# Editing a nanobody against a DUF2007 domain

Our target is a DUF2007 domain-containing protein from Alphaproteobacteria, and the sequence we use may be just one domain of it.

Here is the target: MFVKLIFKSNNLVEISWVKHILDSNDIEFFVLDELMSINEGNISAIPVRILVKDNFMDKAKKLLSDELKKL

And here is our starting binder, a nanobody of 125 residues: QVQLVESGGGSVQAGGSLRLSCAASGSTIRLRAMGWFRQAPGKEREGVAALDTLDGTTYYADSVKGRFTVSLDNAKNTVYLQMNSLKPEDTALYYCAAGRVGSRNYLDDSPKVYWGQGTQVTVSA

In silico complex, binder last:
Amino acid sequence: MFVKLIFKSNNLVEISWVKHILDSNDIEFFVLDELMSINEGNISAIPVRILVKDNFMDKAKKLLSDELKKL
Amino acid sequence: QVQLVESGGGSVQAGGSLRLSCAASGSTIRLRAMGWFRQAPGKEREGVAALDTLDGTTYYADSVKGRFTVSLDNAKNTVYLQMNSLKPEDTALYYCAAGRVGSRNYLDDSPKVYWGQGTQVTVSA
Repeated sequence: MFVKLIFKSNNLVEISWVKHILDSNDIEFFVLDELMSINEGNISAIPVRILVKDNFMDKAKKLLSDELKKL
Repeated sequence: QVQLVESGGGSVQAGGSLRLSCAASGSTIRLRAMGWFRQAPGKEREGVAALDTLDGTTYYADSVKGRFTVSLDNAKNTVYLQMNSLKPEDTALYYCAAGRVGSRNYLDDSPKVYWGQGTQVTVSA
């Protein structure tokens, strides 16, 4: 089963919000690099990334577009 | 349905403080997360602060850590954003957002995230 990137950000508020949206809609997701830098100051390191299974990509993209739309 | 009403915006000199409020009203639904986003002219909307209503965990953008504090009054279903040591770079339209507890009913197409209309914060140099 392949997983694909759906969202990435250095802003933990945005990461927490995307995780909430996916979880609320019962879409399994995986998070990379969230725990790598516990309390270090390596800020401009690799951003936190959220991935979903390939078969959920279209649903997840539509959902995030609908729920995170800009004004 | 849930309605979010922001208040507390305004104009202030750099170094000053403002406190934003966001009251959630409407039907009694369980909210999972409440938070603040902002958008300055010509920039993308960015997350500012958020609070998980179940365990009280808070999240902040790096640019506001140590200056802003998010908090919740459960009795009033109201989230606050205390903004101290304000800088001109904090000038933006601030939006309250709330996420509801998810439904396992896949036929439920109700909005999962609610947004307020925004309140303007302007910080003069």

The site is mostly helical. One stretch of the target presents L12, V13, E14, S16, W17, H20, I21, S24 and N25, and another offers E67 and L68, with loop residues N11, K69, K70 and L71 alongside. Numbering runs sequentially along each chain, with no antibody scheme.

At the start, binder residues A33, F37, A97 and V113 gather around target W17. The binder's Y59 rests on target V13 and S16, while its R32 and R104 form salt bridges to target D23 and D26.

Every structure and every effect you will hear about is computed rather than measured. Each design edits the best binder so far, which we call the template, and is compared with it.

## A33->F + R104->K

Under this pair of edits, interaction with the target is predicted to be favoured. In CDR1, A33 touches target W17, and the larger phenylalanine reaches H20 as well. In CDR3, K104 keeps no steady contact, so the salt bridge to target D26 goes, as does the one from binder R32 to D23. Binder K112 settles against target S24 and binder W115 against W17, while V113 loosens its hold. Added packing may outweigh the lost charge pairs, though we cannot separate the edits. Both enter the template.

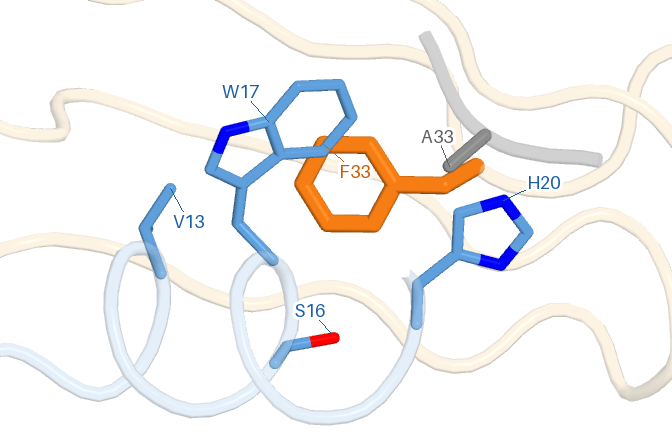
A33->F beside target V13, S16, W17 and H20, with the old side chain gray, the new one orange and the target's residues blue. Throughout, dashed lines are the polar contacts of just the one model drawn; only those that persist from model to model count as bonds in the text.

## Y59->R

With Y59->R, the binder is expected to bind about as tightly. This CDR2 tyrosine lies across target L12, V13 and S16. Arginine keeps L12 and V13, and its long aliphatic stem plausibly stands in for the ring. The template stays.

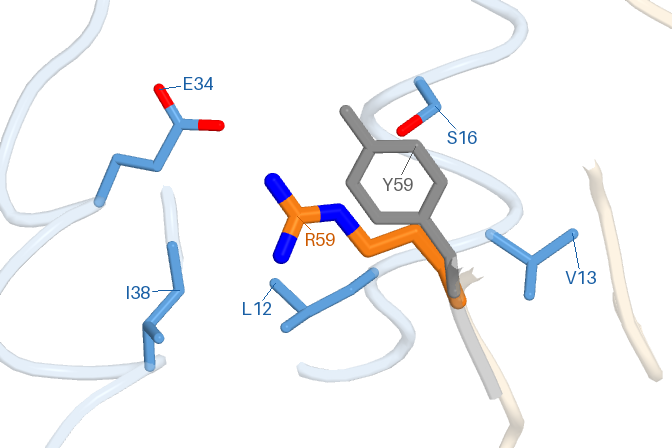
Y59->R with target L12, V13, S16, E34 and I38.

## R32->P

The R32->P variant is predicted to leave the binder less able to bind. Both residues lean on target H20 from CDR1, but the contacts shift elsewhere: binder K112 moves from target S24 toward E67, and binder R45 and Y59 let go of L71 and L12 respectively. Proline restricts the backbone, which may change how the loop seats the binder. We keep R32.

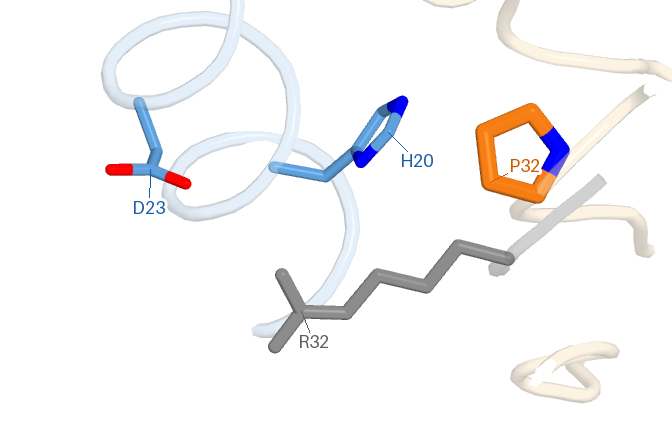
R32->P near target H20 and D23.

## F33->I + G99->A

For F33->I + G99->A, the computed verdict is a loss. I33 retains target W17 and H20 and adds S16. In CDR3, G99 only grazes W17 and H20, whereas alanine presses on W17. Meanwhile binder V113 leaves W17 for I21. A branch close to the backbone at 33, or an extra methyl at 99, might disturb the fit around the tryptophan. Neither edit is kept.

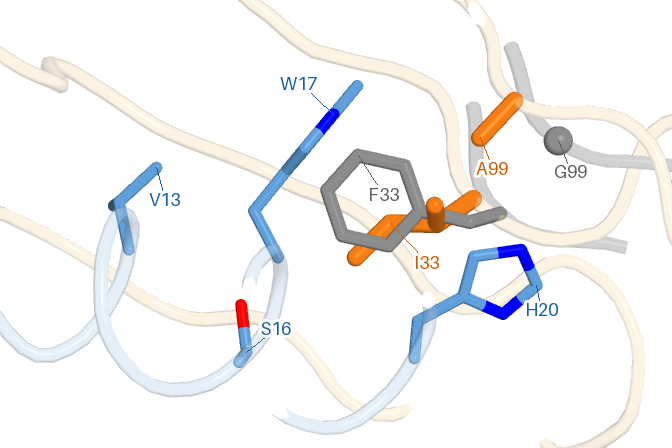
F33->I + G99->A with target V13, S16, W17 and H20.

## R32->T + A50->Y

This combination is expected to weaken binding sharply. In the template, R32 lies against target H20, and A50 in CDR2 just brushes V13. The variant cannot be placed on the target with confidence, so we have no new contacts to read. Tyrosine may be too large for the space at 50, but the threonine could also be responsible. We drop both.

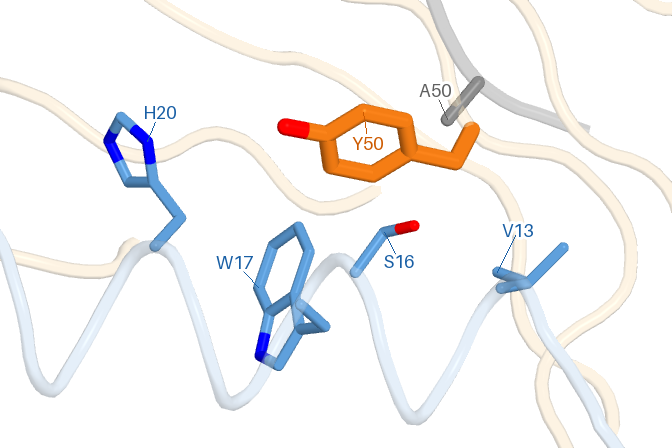
A50->Y among target V13, S16, W17 and H20.

## F33->V

Under F33->V, the predicted interaction is disfavoured. Valine still meets target W17 and H20, and binder V113 regains I21 and E67 contacts, but binder W115 comes off W17. Notice that valine, like isoleucine, branches at its first side-chain carbon. I infer that this position suits a longer reach with less bulk next to the backbone. F33 stays.

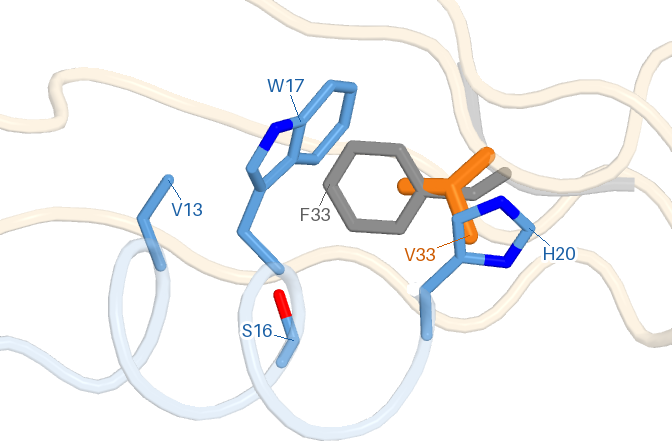
F33->V with target V13, S16, W17 and H20.

## A98->S + V113->W

With these CDR3 edits, the binder is expected to bind less tightly. A98 skims target W17, and serine makes no lasting contact. W113 spreads beyond valine's partners, target W17 and E67, to H20 and I21, but binder A97 loses W17. The large ring may gain its surface by displacing a neighbour. The template is unchanged.

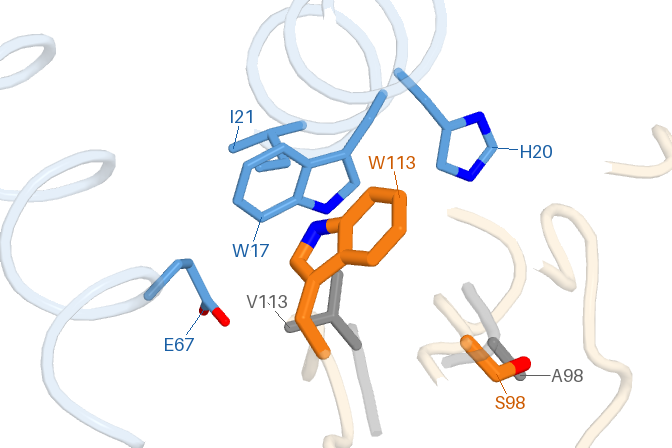
V113->W + A98->S with target W17, H20, I21 and E67.

## G99->W + V113->N

The modelled variant is far less able to bind. Where glycine hardly touches the target, W99 covers W17, H20, I21, S24 and E67, and hydrogen-bonds to S24. Yet N113 keeps E67 while giving up W17, and binder K112 loses S24. Crowding at 99 and a polar group in place of valine are both plausible costs. A wider footprint evidently does not guarantee a better prediction, and we keep neither edit.

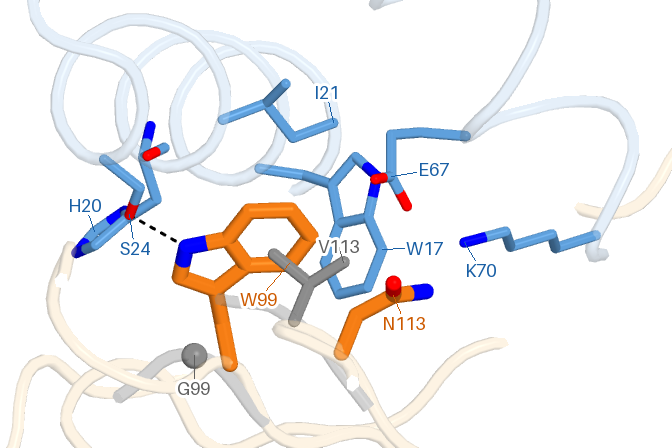
G99->W + V113->N with target W17, H20, I21, S24, E67 and K70.

## A50->V + K112->Y

The computed verdict here is a large loss. In the template, A50 sits at the edge of target V13, while K112 in CDR3 lies against S24 and hydrogen-bonds to its backbone. No reliable arrangement emerges for the variant. Tyrosine cannot reproduce lysine's flexible, charged tip, and valine may crowd position 50, but both explanations are inferences. We discard the pair.

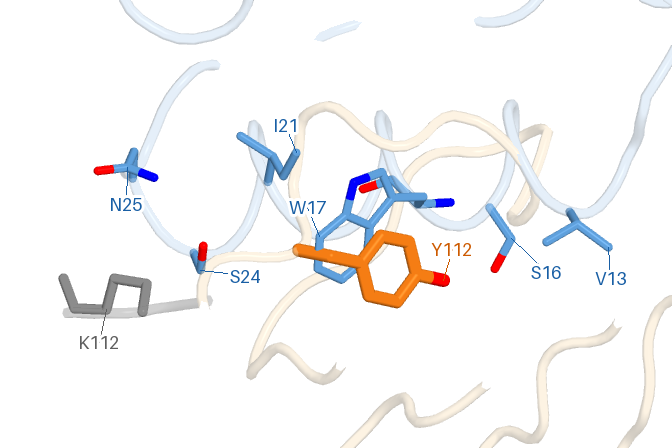
K112->Y, with the variant laid onto the earlier design's pose, beside target V13, S16, W17, I21, S24 and N25.

## A97->I

A97->I is expected to weaken binding. At the base of CDR3, alanine and isoleucine both contact target W17, and binder F37 picks up E14. No contact is lost, so the contacts alone don't explain the result. Perhaps a methyl group is all that fits comfortably beside the tryptophan. We keep A97.

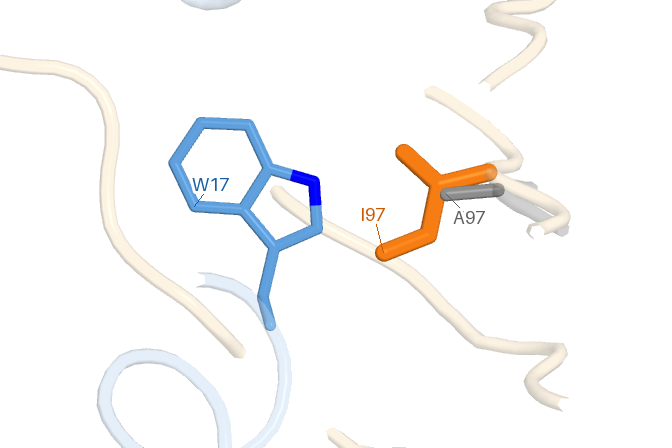
A97->I against target W17.

## Y59->F + R100->P

Under this variant, interaction is predicted to be disfavoured. F59 keeps tyrosine's partners, target L12, V13 and S16, and position 100 in CDR3 only brushes H20 with either residue. Further off, binder R45 loses target L71 and binder K112 loses S24. Proline could be reshaping the loop, although this design does not isolate it. The template stays.

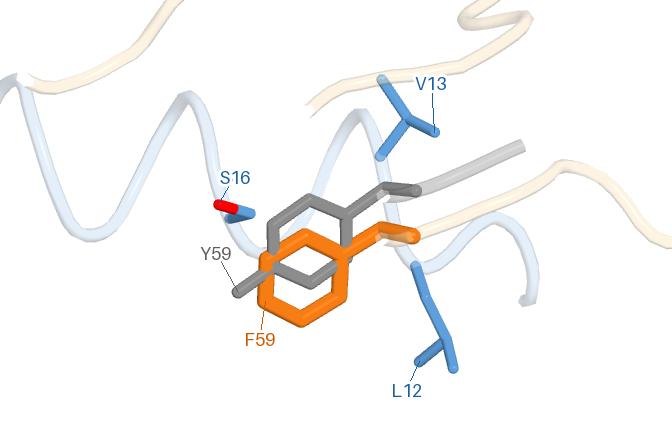
Y59->F over target L12, V13 and S16.

## Y59->F + A97->Y

With this pair, we expect the binder to bind less tightly. F59 again preserves the contacts with target L12, V13 and S16. Y97 touches W17 as alanine does, but binder V113 loses W17 and binder F37 gains E14. That same F37 shift accompanies isoleucine at 97, suggesting that bulk here changes how the binder sits. Neither edit goes forward.

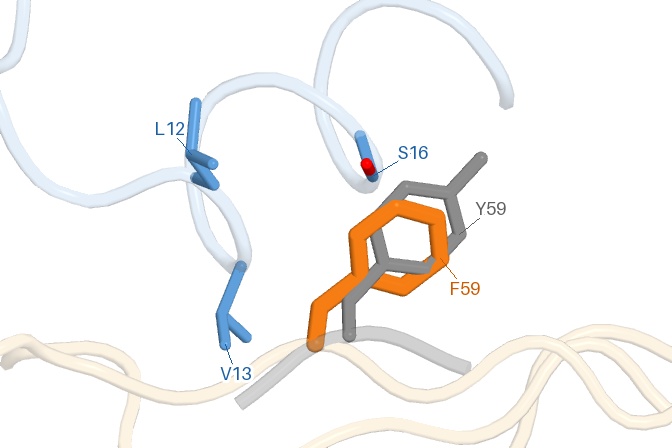
Y59->F with target L12, V13 and S16.

## A97->D + K112->Y

This variant is predicted to be much less able to bind, and its position on the target is uncertain. The edits replace alanine's methyl against target W17 and the lysine that holds S24. Burying a carboxylate beside a tryptophan is generally costly, and the lysine's hydrogen bond may be missed too. We cannot apportion the loss, and we keep the template.

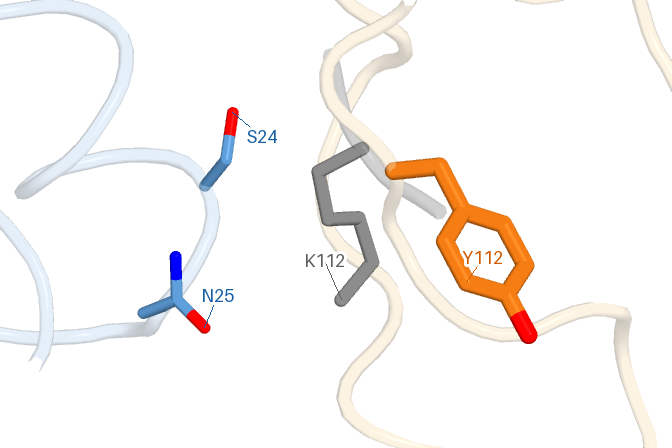
K112->Y near target S24 and N25.

## Y59->G + A97->P

For Y59->G + A97->P, the computed verdict is a heavy loss, with no dependable model of the complex. Glycine removes the side chain covering target L12, V13 and S16. Proline, replacing the alanine beside W17, removes a backbone hydrogen-bond donor and could distort the strand leading into CDR3. Either might be enough, and both are dropped.

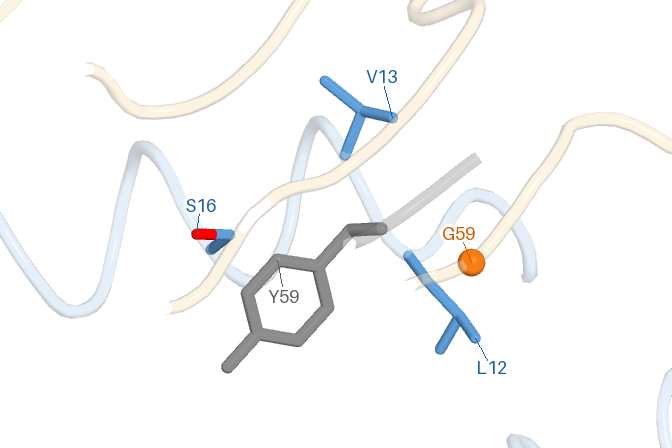
Y59->G beside target L12, V13 and S16.

## F33->L + R100->L

These edits are expected to improve binding. L33 keeps phenylalanine's contacts with target W17 and H20. R100 only skirts H20, but L100 hydrogen-bonds to it through its backbone. Binder K112 adds backbone hydrogen bonds to H20 and E67, and binder V113 regains I21, although binder W115 leaves W17. CDR3 seems to sit more closely on the helices, but we cannot credit either leucine alone. Both join the template.

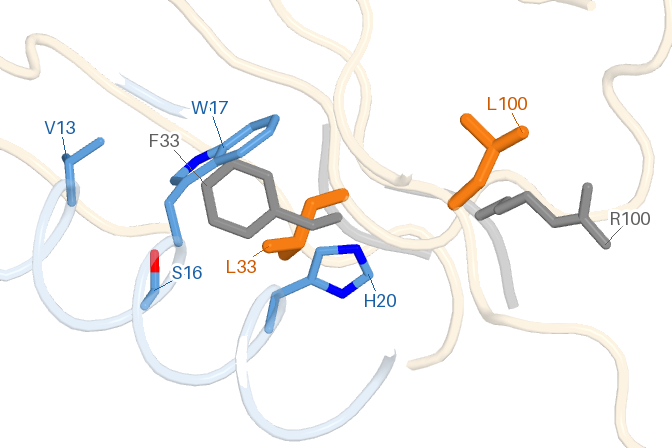
F33->L + R100->L with target V13, S16, W17 and H20.

## M34->Y

Under M34->Y, the modelled interaction is disfavoured. This CDR1 position has only a glancing contact with target W17, before and after. Binder R45 gains K70, but binder K112 loses its backbone bond to H20 and its packing against S24. The effect looks indirect, perhaps because the ring disturbs the nanobody's own packing. We keep the binder's M34.

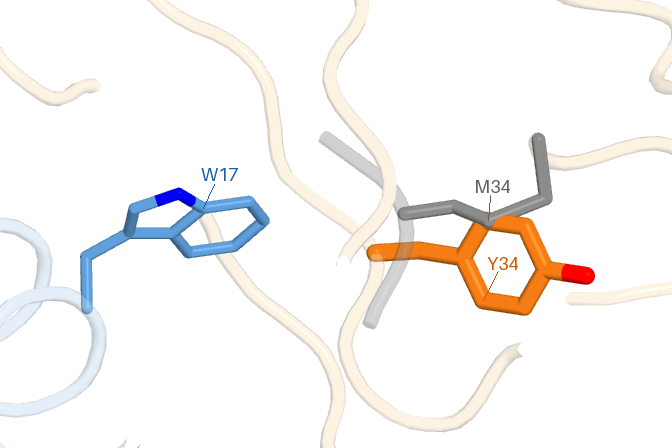
M34->Y near target W17.

## Y59->F

With Y59->F alone, the binder is expected to bind about as tightly. The ring holds target V13 and S16, though it loses L12, and binder W115 slips off L71. The hydroxyl appears dispensable. That points toward P100 and Y97 as the likelier costs in the earlier pairs, bearing in mind that the template has since changed. Y59 stays.

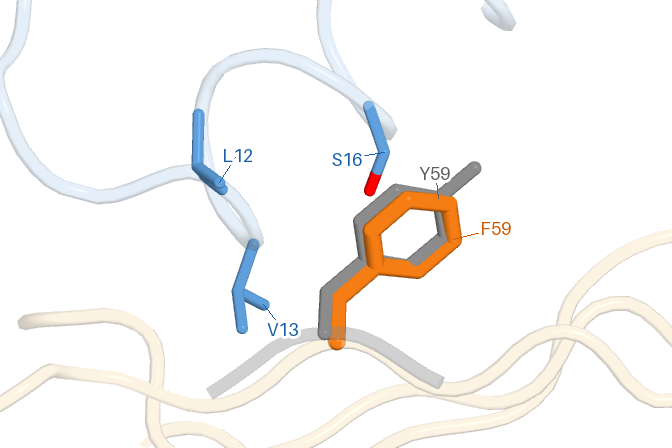
Y59->F against target L12, V13 and S16.

## L33->K

The L33->K variant is predicted to be better able to bind. Lysine keeps leucine's packing on target W17 and H20, extends it to S16 and forms a hydrogen bond there, while binder Y59 loses L12. Its methylenes can lie along the rings while its amine finds a polar partner. That fits our reading of position 33, where reach without early branching seems to help. K33 enters the template.

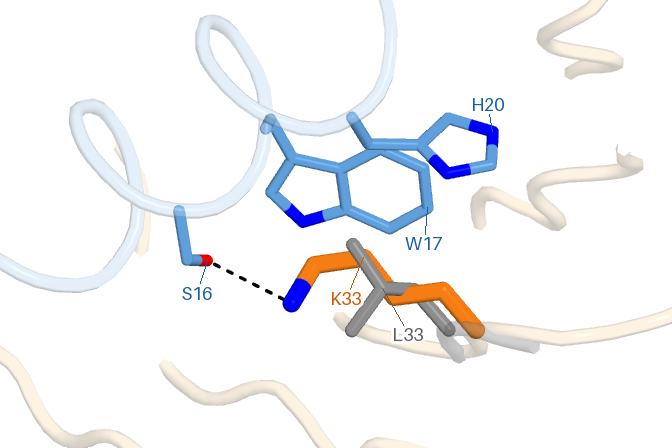
L33->K with target S16, W17 and H20.

## What this target wants from a binder

The best design carries A33->K + R100->L + R104->K relative to the start. It is predicted to bind far better, and its interface is modelled with confidence.

Its sequence is: QVQLVESGGGSVQAGGSLRLSCAASGSTIRLRKMGWFRQAPGKEREGVAALDTLDGTTYYADSVKGRFTVSLDNAKNTVYLQMNSLKPEDTALYYCAAGLVGSKNYLDDSPKVYWGQGTQVTVSA

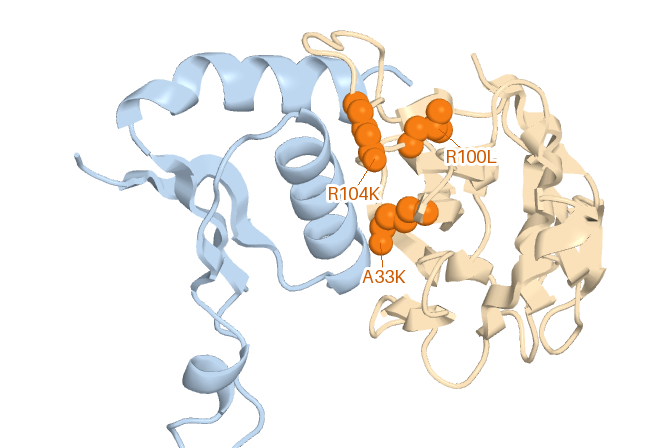
The whole final complex, with the target pale blue, the binder pale orange and the side chains that differ from the start as orange spheres.

The predictions favour a close fit around target W17, supplied by binder K33, F37, A50, A97 and V113. At 33 they favour a long side chain that packs on W17 and H20 and offers a hydrogen bond to S16, and they disfavour valine and possibly isoleucine. At 97 they favour alanine over every replacement tried. Small residues at 50 and 99, and valine at 113, also look preferable, though that evidence comes from paired edits.

Around this centre, the favoured binder uses the backbones of L100, K112 and V113 to hydrogen-bond with target H20 or E67, and keeps lysine at 112 against S24. Its framework contributes too, with G47 bonding to target N11 and E14, W115 meeting E67, L68 and L71, and R45 resting on L71, although those positions go unedited. Position 59 is more forgiving, accepting tyrosine, phenylalanine or arginine over target V13, and the starting salt bridges appear dispensable.

Finally, the predictions favour avoiding extra bulk at binder 34 and 97, charge at 97, and proline at 32, 97 or 100, with the charge and the latter prolines tested only in pairs. They reward side chains that fit around the target's tryptophan and leave CDR3 seated against the helices.